A nanobody against a plasmid stabilization protein from Alicyclobacillaceae

Target sequence: MIEQVLWSLESLRFLQSITSSHFTPDETSIYRRNLMNEIEQKIIVLGTSMPSKEEQYLGTYRVVVDRHKVYYSLDPLGTVAYIESIKHMRMQ

Starting nanobody, numbered sequentially along the chain: EVQLVESGGGLVQPGGSLRLSCAASGSIFGLNFLAWYRQAPGKGRELVAGITVGGYPVYADSVKGRFTISRDNAKNTLYLQMNSLRPEDTAVYYCAFRRLPGSGTNVDTYWGQGTLVTVSS

Modelled complex:
């Protein structure tokens, strides 16, 4: 069972890049926090059920949260998930 | 079949340093999460440091800034440099990896035999 979720620098940079001319900094901050929580919960629930099939992400697992593809790997015991990359579906 | 052999453990005083090696009989790099675990007497195994599938180093909070994980792909060897050792670092240290691909279970996890590190004055 996954007990901890860790975030790569790349994935944290992606989250920090989320901005909109339509949202205040406070609204964007709330969205980021909620997105992070949803990502972590979905990773914990799905675990190893959705292996990535894309060649560049082989060896990882994938979940989709609010139009974001989230790629993560597991440590050998399967208790720590490490988020390798996040891509927005419309941008990739 | 890949075999893992740890070495470099021993007795060291607090504040000292050790370098652990994990030699593999075959290629363990690419597409694998590589890790060092430790197990103190009467406790479970805990992740100490790892190199993720994407090649990114990760560390337990208790060792950040003191331990450095590294690898030498040509030698199929994983390393753990341990500096500023403390008595609470005393444990048997194991290297491990999870076999790819399609491994949705723990049946494909490989472990070394372990190497004892004792930190005592």
């Amino acid at each position: 069972m996954i007990e901890q979720v860790l975030w790569s620098l790349e994935s944290l940079r992606f989250l920090q890049s989320i901005t909109s001319s339509h949202f205040t900094p406070d609204e964007t901050s709330i969205y980021r926090r909620n997105l992070m929580n949803e990502i972590e919960q979905k990773i914990i629930v799905l675990g190893t059920s959705m292996p990535s099939k894309e060649e560049q992400y082989l060896g990882t697992y994938r979940v989709v949260v609010d139009r974001h593809k989230v790629y993560y790997s597991l440590d050998p015991l399967g208790t720590v998930a490490y988020i390798e990359s996040i891509k927005h579906m419309r941008m990739q | 079949e890949v075999q893992l052999v740890e070495s470099g453990g021993g007795l060291v005083q607090p504040g000292g340093s050790l370098r652990l090696s994990c030699a593999a009989s075959g290629s363990i790099f690419g597409l694998n999460f590589l890790a060092w675990y430790r197990q103190a007497p009467g406790k479970g195994r805990e992740l100490v440091a790892g190199i993720t599938v994407g090649g990114y180093p990760v560390y337990a909070d208790s060792v950040k800034g003191r331990f450095t994980i590294s690898r030498d792909n040509a030698k199929n060897t994983l390393y753990l440099q341990m500096n500023s050792l403390r008595p609470e670092d005393t444990a048997v240290y194991y290297c491990a990896f999870r076999r790819l691909p399609g491994s949705g279970t723990n049946v494909d996890t490989y472990w070394g035999q372990g190497t004892l590190v004792t930190v005592s004055s």

All structures and changes in binding described here come from computation, not from measurement.

The first variant combines A35L in the binder's CDR1 with L100S in CDR3. What the pair produces is much weaker predicted binding than the starting design. Originally A35 rests against target P76 and L100 against target G59, but the variant has no reliably modelled pose. Leucine may crowd the proline, or serine may give up a useful nonpolar contact; this variant cannot separate the two.

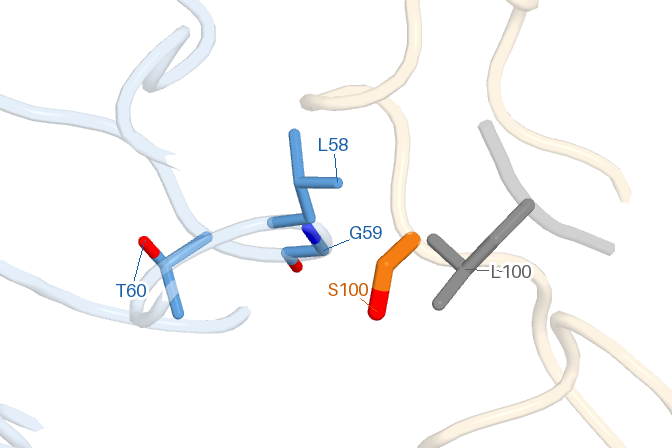
L100S near target L58, G59 and T60, with the variant overlaid on the earlier pose, the old side chain in gray, the new one in orange and target residues in blue. In every panel, a dashed line is a polar contact in that particular model; the description keeps to bonds found in a majority of the models.

Taken alone, A35Y is predicted to make the binder bind far worse than the incumbent, still the starting design. An aromatic ring replaces the methyl group that meets target P76, and no dependable complex emerges. Both larger residues tried at 35 accompany the loss of a clear pose, which suggests little spare room beside the proline.

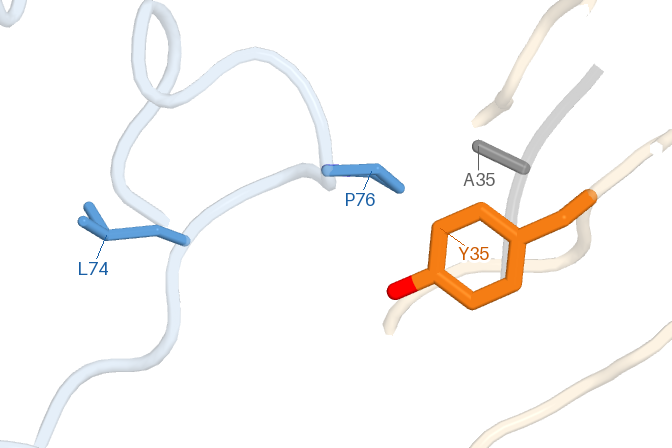
A35Y beside target L74 and P76.

Prediction places R98Y, in CDR3, far below the incumbent. Binder R98 lies against target P76 and hydrogen-bonds to its backbone, whereas with tyrosine the binder's position becomes uncertain. A rigid ring probably cannot follow the path of the long, flexible arginine.

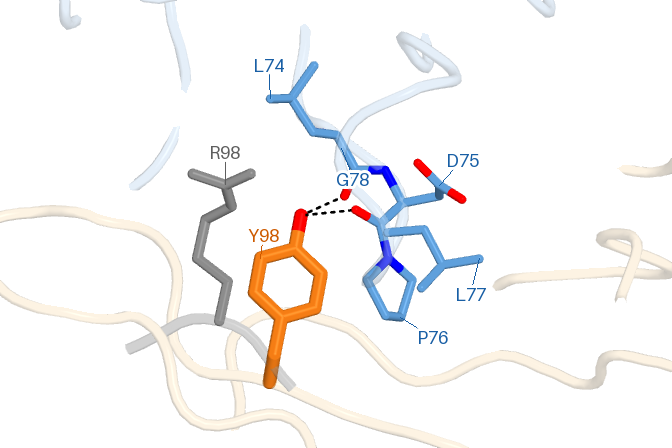
R98Y with target L74, D75, P76, L77 and G78.

Here L34T in CDR1 and P57L in CDR2 together raise predicted binding. Neither position touches the target consistently, before or after, so the effect is presumably indirect. Binder Y56 gains contacts with target S8 and E84 and a hydrogen bond to E10, while binder V58 leaves target L6 and R98 loses its bond to the P76 backbone. Removing the proline may let CDR2 settle differently, but neither mutation is tested alone. Both are kept in the new incumbent.

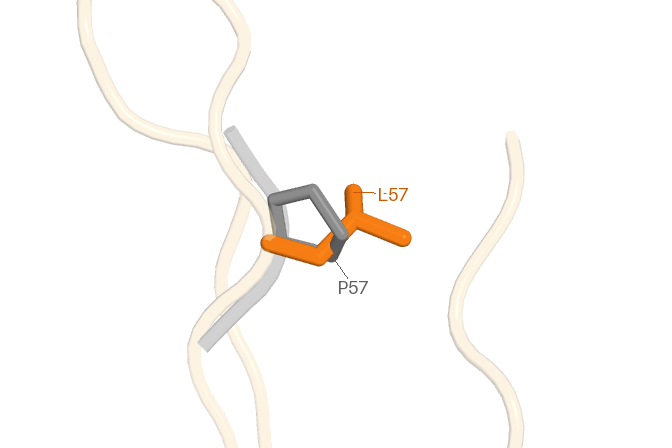
P57L, with no target residue near enough to be drawn.

What Y56F in CDR2 and R98Q in CDR3 produce together is much weaker modelled binding. Without its hydroxyl, binder residue 56 loses the hydrogen bond to target E10, and it also leaves S8 and E84, keeping only Y82. Binder Q98 hydrogen-bonds to the target P76 backbone and still touches that residue, but no longer reaches L74 and D75 as arginine does. Either loss of coverage could contribute.

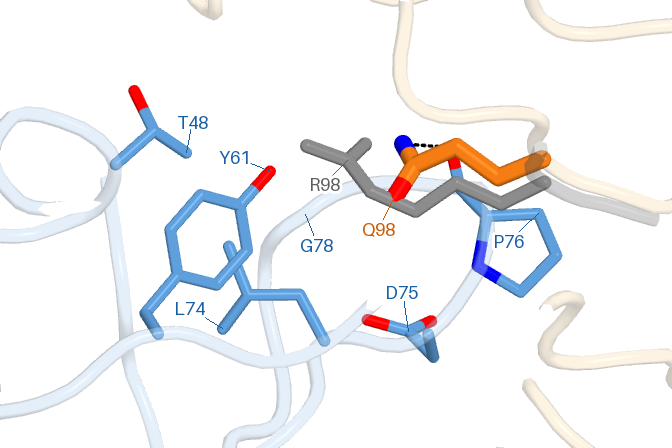
R98Q among target T48, Y61, L74, D75, P76 and G78.

The CDR2 mutation V53A is expected to make the binder bind worse than the incumbent. Valine fits against target G59, T60 and S73. Alanine keeps the backbone hydrogen bond to target E84 but loses all three neighbors, so the branched side chain appears to contribute by filling this space.

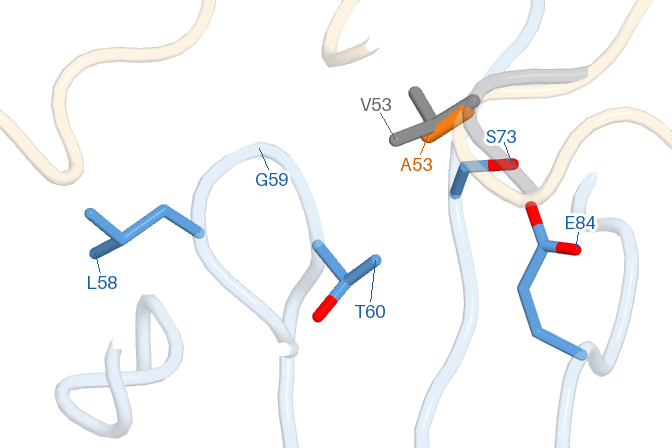
V53A with target L58, G59, T60, S73 and E84.

Computation puts L100I about level with the incumbent, and it is not adopted. Leucine and isoleucine at this CDR3 position both contact target G59 and Y61. The site seems indifferent to where a nonpolar side chain of this size branches.

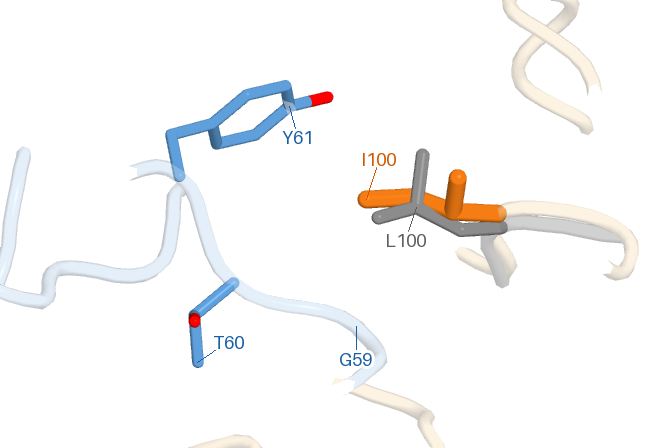
L100I next to target G59, T60 and Y61.

Here F33Y in CDR1, paired with Y56R in CDR2, sharply lowers predicted binding. Binder F33 spans target S73 through P76, and tyrosine loses S73 from that stretch. Binder R56 forms a salt bridge with target E10 and stays on Y82, but gives up S8 and E84. The backbone bond from binder V53 to target E84 also disappears. Whichever mutation is responsible, the new charge pair is not enough to offset the cost.

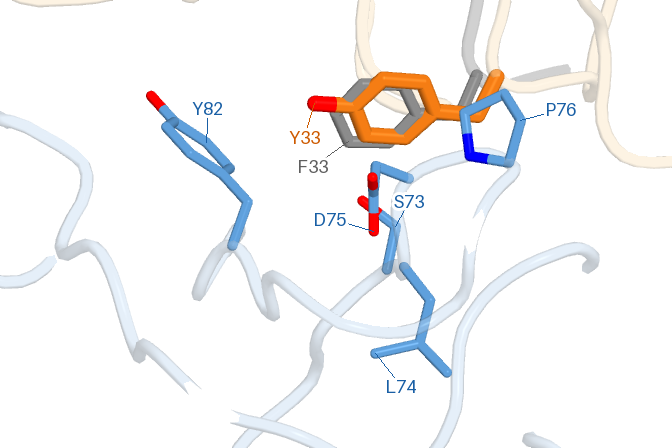
F33Y against target S73, L74, D75, P76 and Y82.

What V53S produces is a large drop in computed binding. The binder's serine keeps the backbone bond to target E84 and adds a hydrogen bond to the G59 backbone, but loses valine's packing against G59, T60 and S73. As with alanine, missing nonpolar bulk is a likely cause, and a hydroxyl that must shed water to bond here seems a poor replacement.

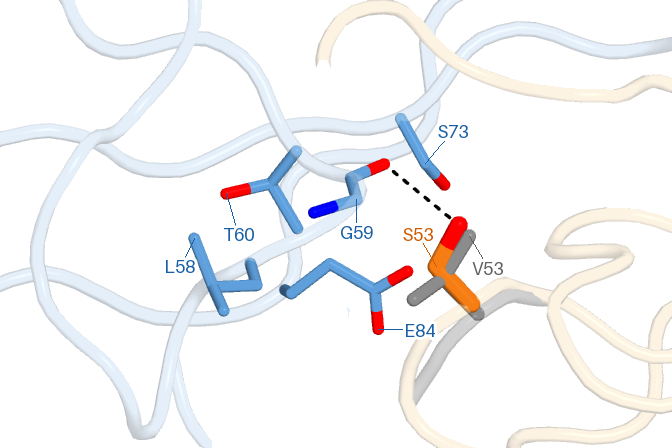
V53S with target L58, G59, T60, S73 and E84.

Tried again, now alongside T34 and L57, R98Y is predicted to make the binder bind far worse. In this incumbent, arginine runs along target L74, D75 and P76, and with tyrosine there is again no trustworthy pose. The same result in two backgrounds strengthens the inference that the ring fits badly here.

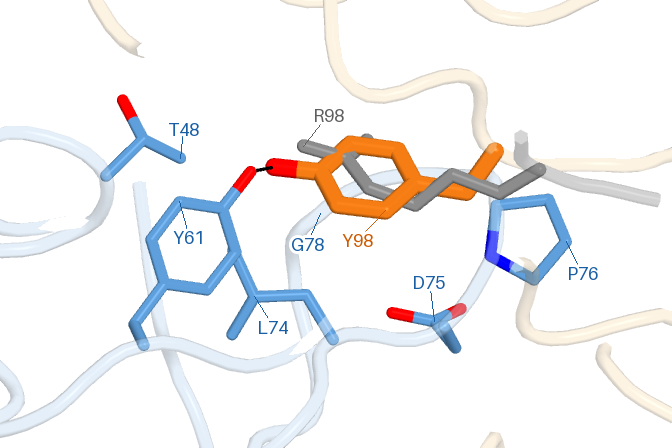
R98Y among target T48, Y61, L74, D75, P76 and G78.

Modelling places Y56S above the incumbent. Binder Y56 touches target S8, Y82 and E84 and hydrogen-bonds to E10. Serine retains only Y82, but now hydrogen-bonds to it as well. A short, well-placed bond to Y82 may be worth more than the longer reach to E10, and neither phenylalanine nor arginine makes that bond. Despite its smaller footprint, S56 joins T34 and L57 in the incumbent.

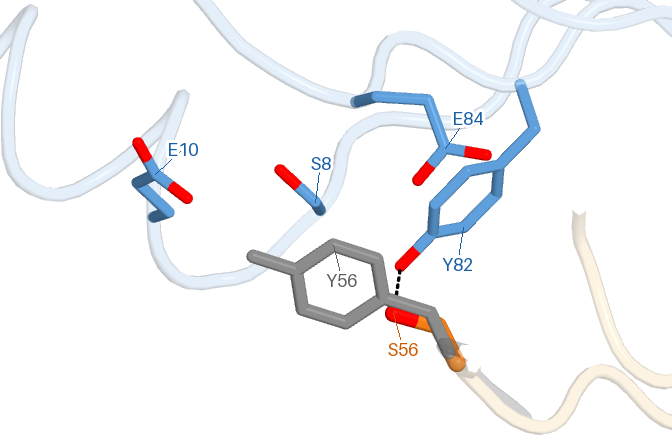
Y56S near target S8, E10, Y82 and E84.

Here F33W and L100I together keep predicted binding about steady, so the incumbent stands. Binder W33 preserves the contacts with target S73 through P76, reaches Y82, and adds hydrogen bonds to S73 and the L74 backbone. Binder I100 touches target G59 just as leucine does. Since L100I was neutral earlier, tryptophan appears to be tolerated, though the contacts do not explain why its extra bonds bring no gain.

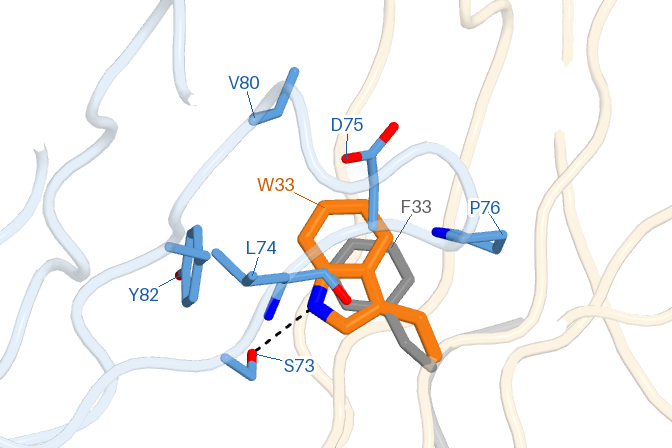
F33W against target S73, L74, D75, P76, V80 and Y82.

What F33Y and R98Q produce in combination is weaker expected binding. Binder Y33 covers the same target residues as phenylalanine, but Q98 keeps only the P76 contact, losing L74 and arginine's bond to the P76 backbone. Elsewhere, binder L47 gains target D75, while the hydrogen bonds from binder V53 to target E84 and from binder T109 to the target P76 backbone are lost. The V53 bond vanishes in both variants containing F33Y, which hints at a shift caused by the added hydroxyl, although neither isolates it.

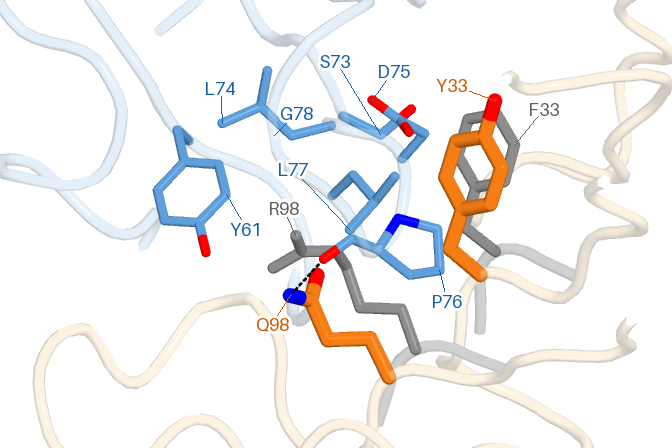
F33Y and R98Q with target Y61, S73, L74, D75, P76, L77 and G78.

In CDR2, S56T is predicted to make the binder bind worse than the incumbent. Threonine still touches target Y82 but lacks serine's hydrogen bond to it. The extra methyl may turn the hydroxyl away, consistent with that bond being the source of serine's advantage.

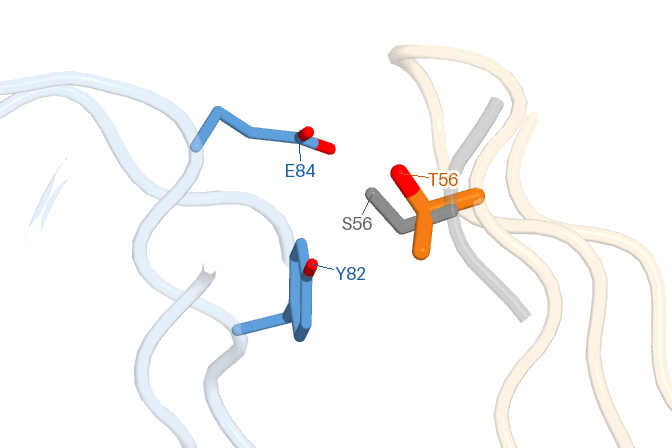
S56T beside target Y82 and E84.

The calculation puts A96F, in CDR3, far below the incumbent. Like A35, binder A96 sits directly against target P76, and enlarging it leaves no convincing pose. The phenyl ring probably takes up space that the proline needs.

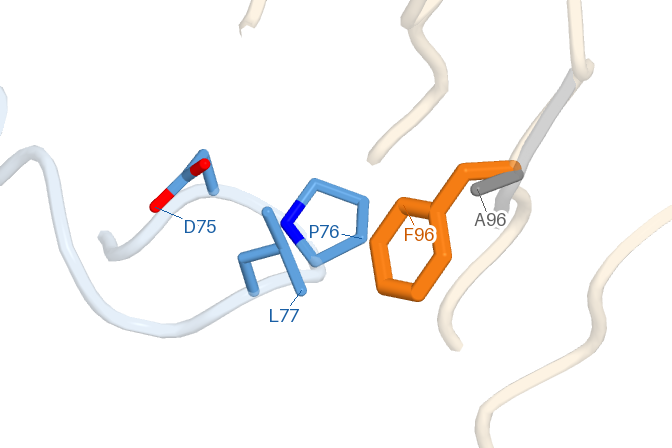
A96F, overlaid on the earlier pose, with target D75, P76 and L77.

Here V53D greatly lowers predicted binding. Valine packs against target G59, T60 and S73 while its backbone bonds to E84; with aspartate, the complex cannot be placed with any certainty. Beyond losing nonpolar bulk, as alanine and serine do, this mutation would bring a negative charge near target E84, which may add repulsion.

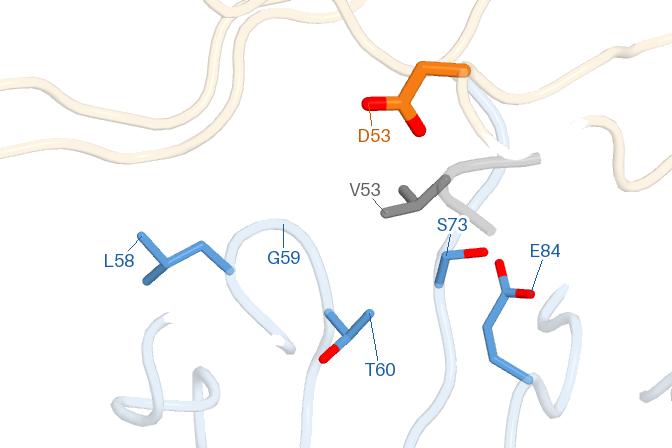
V53D, overlaid on the earlier pose, with target L58, G59, T60, S73 and E84.

The best design overall carries L34T, Y56S and P57L. It is predicted to bind far better than the starting nanobody, and its interface is modelled with confidence.

Final sequence: EVQLVESGGGLVQPGGSLRLSCAASGSIFGLNFTAWYRQAPGKGRELVAGITVGGSLVYADSVKGRFTISRDNAKNTLYLQMNSLRPEDTAVYYCAFRRLPGSGTNVDTYWGQGTLVTVSS

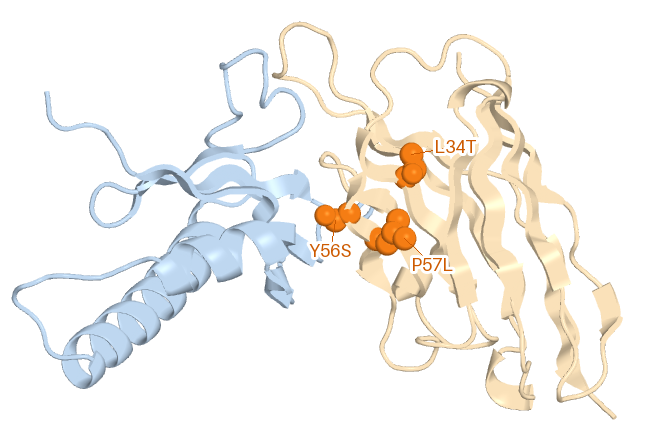
The whole final complex, with the target in pale blue, the binder in pale orange and the side chains that differ from the start as orange spheres.

The predictions favor a binder that fits closely around the target's D75–L77 loop. Binder A35 and A96 meet P76 and are best left small. Position 33 suits phenylalanine, with tryptophan apparently tolerated, and position 98 suits arginine, which joins T109 in bonding to the P76 backbone. Framework Y37 and W111 also contact this loop, but neither is varied.

Along the target's Y82 and E84, the predictions favor valine at binder position 53, filling the space by G59, T60 and S73, and serine at 56, bonding to Y82. Binder T52, V53 and G54 supply hydrogen bonds to E84. Leucine and isoleucine serve equally at 100, and T34 with L57 is favored as a pair despite making no steady contact.

The changes to avoid, on these predictions, are bulk at 35 or 96, tyrosine at 98, small or charged replacements at 53, and threonine at 56. F33Y, R98Q, Y56F, Y56R and L100S appear only in unfavorable pairs, so their individual effects remain uncertain.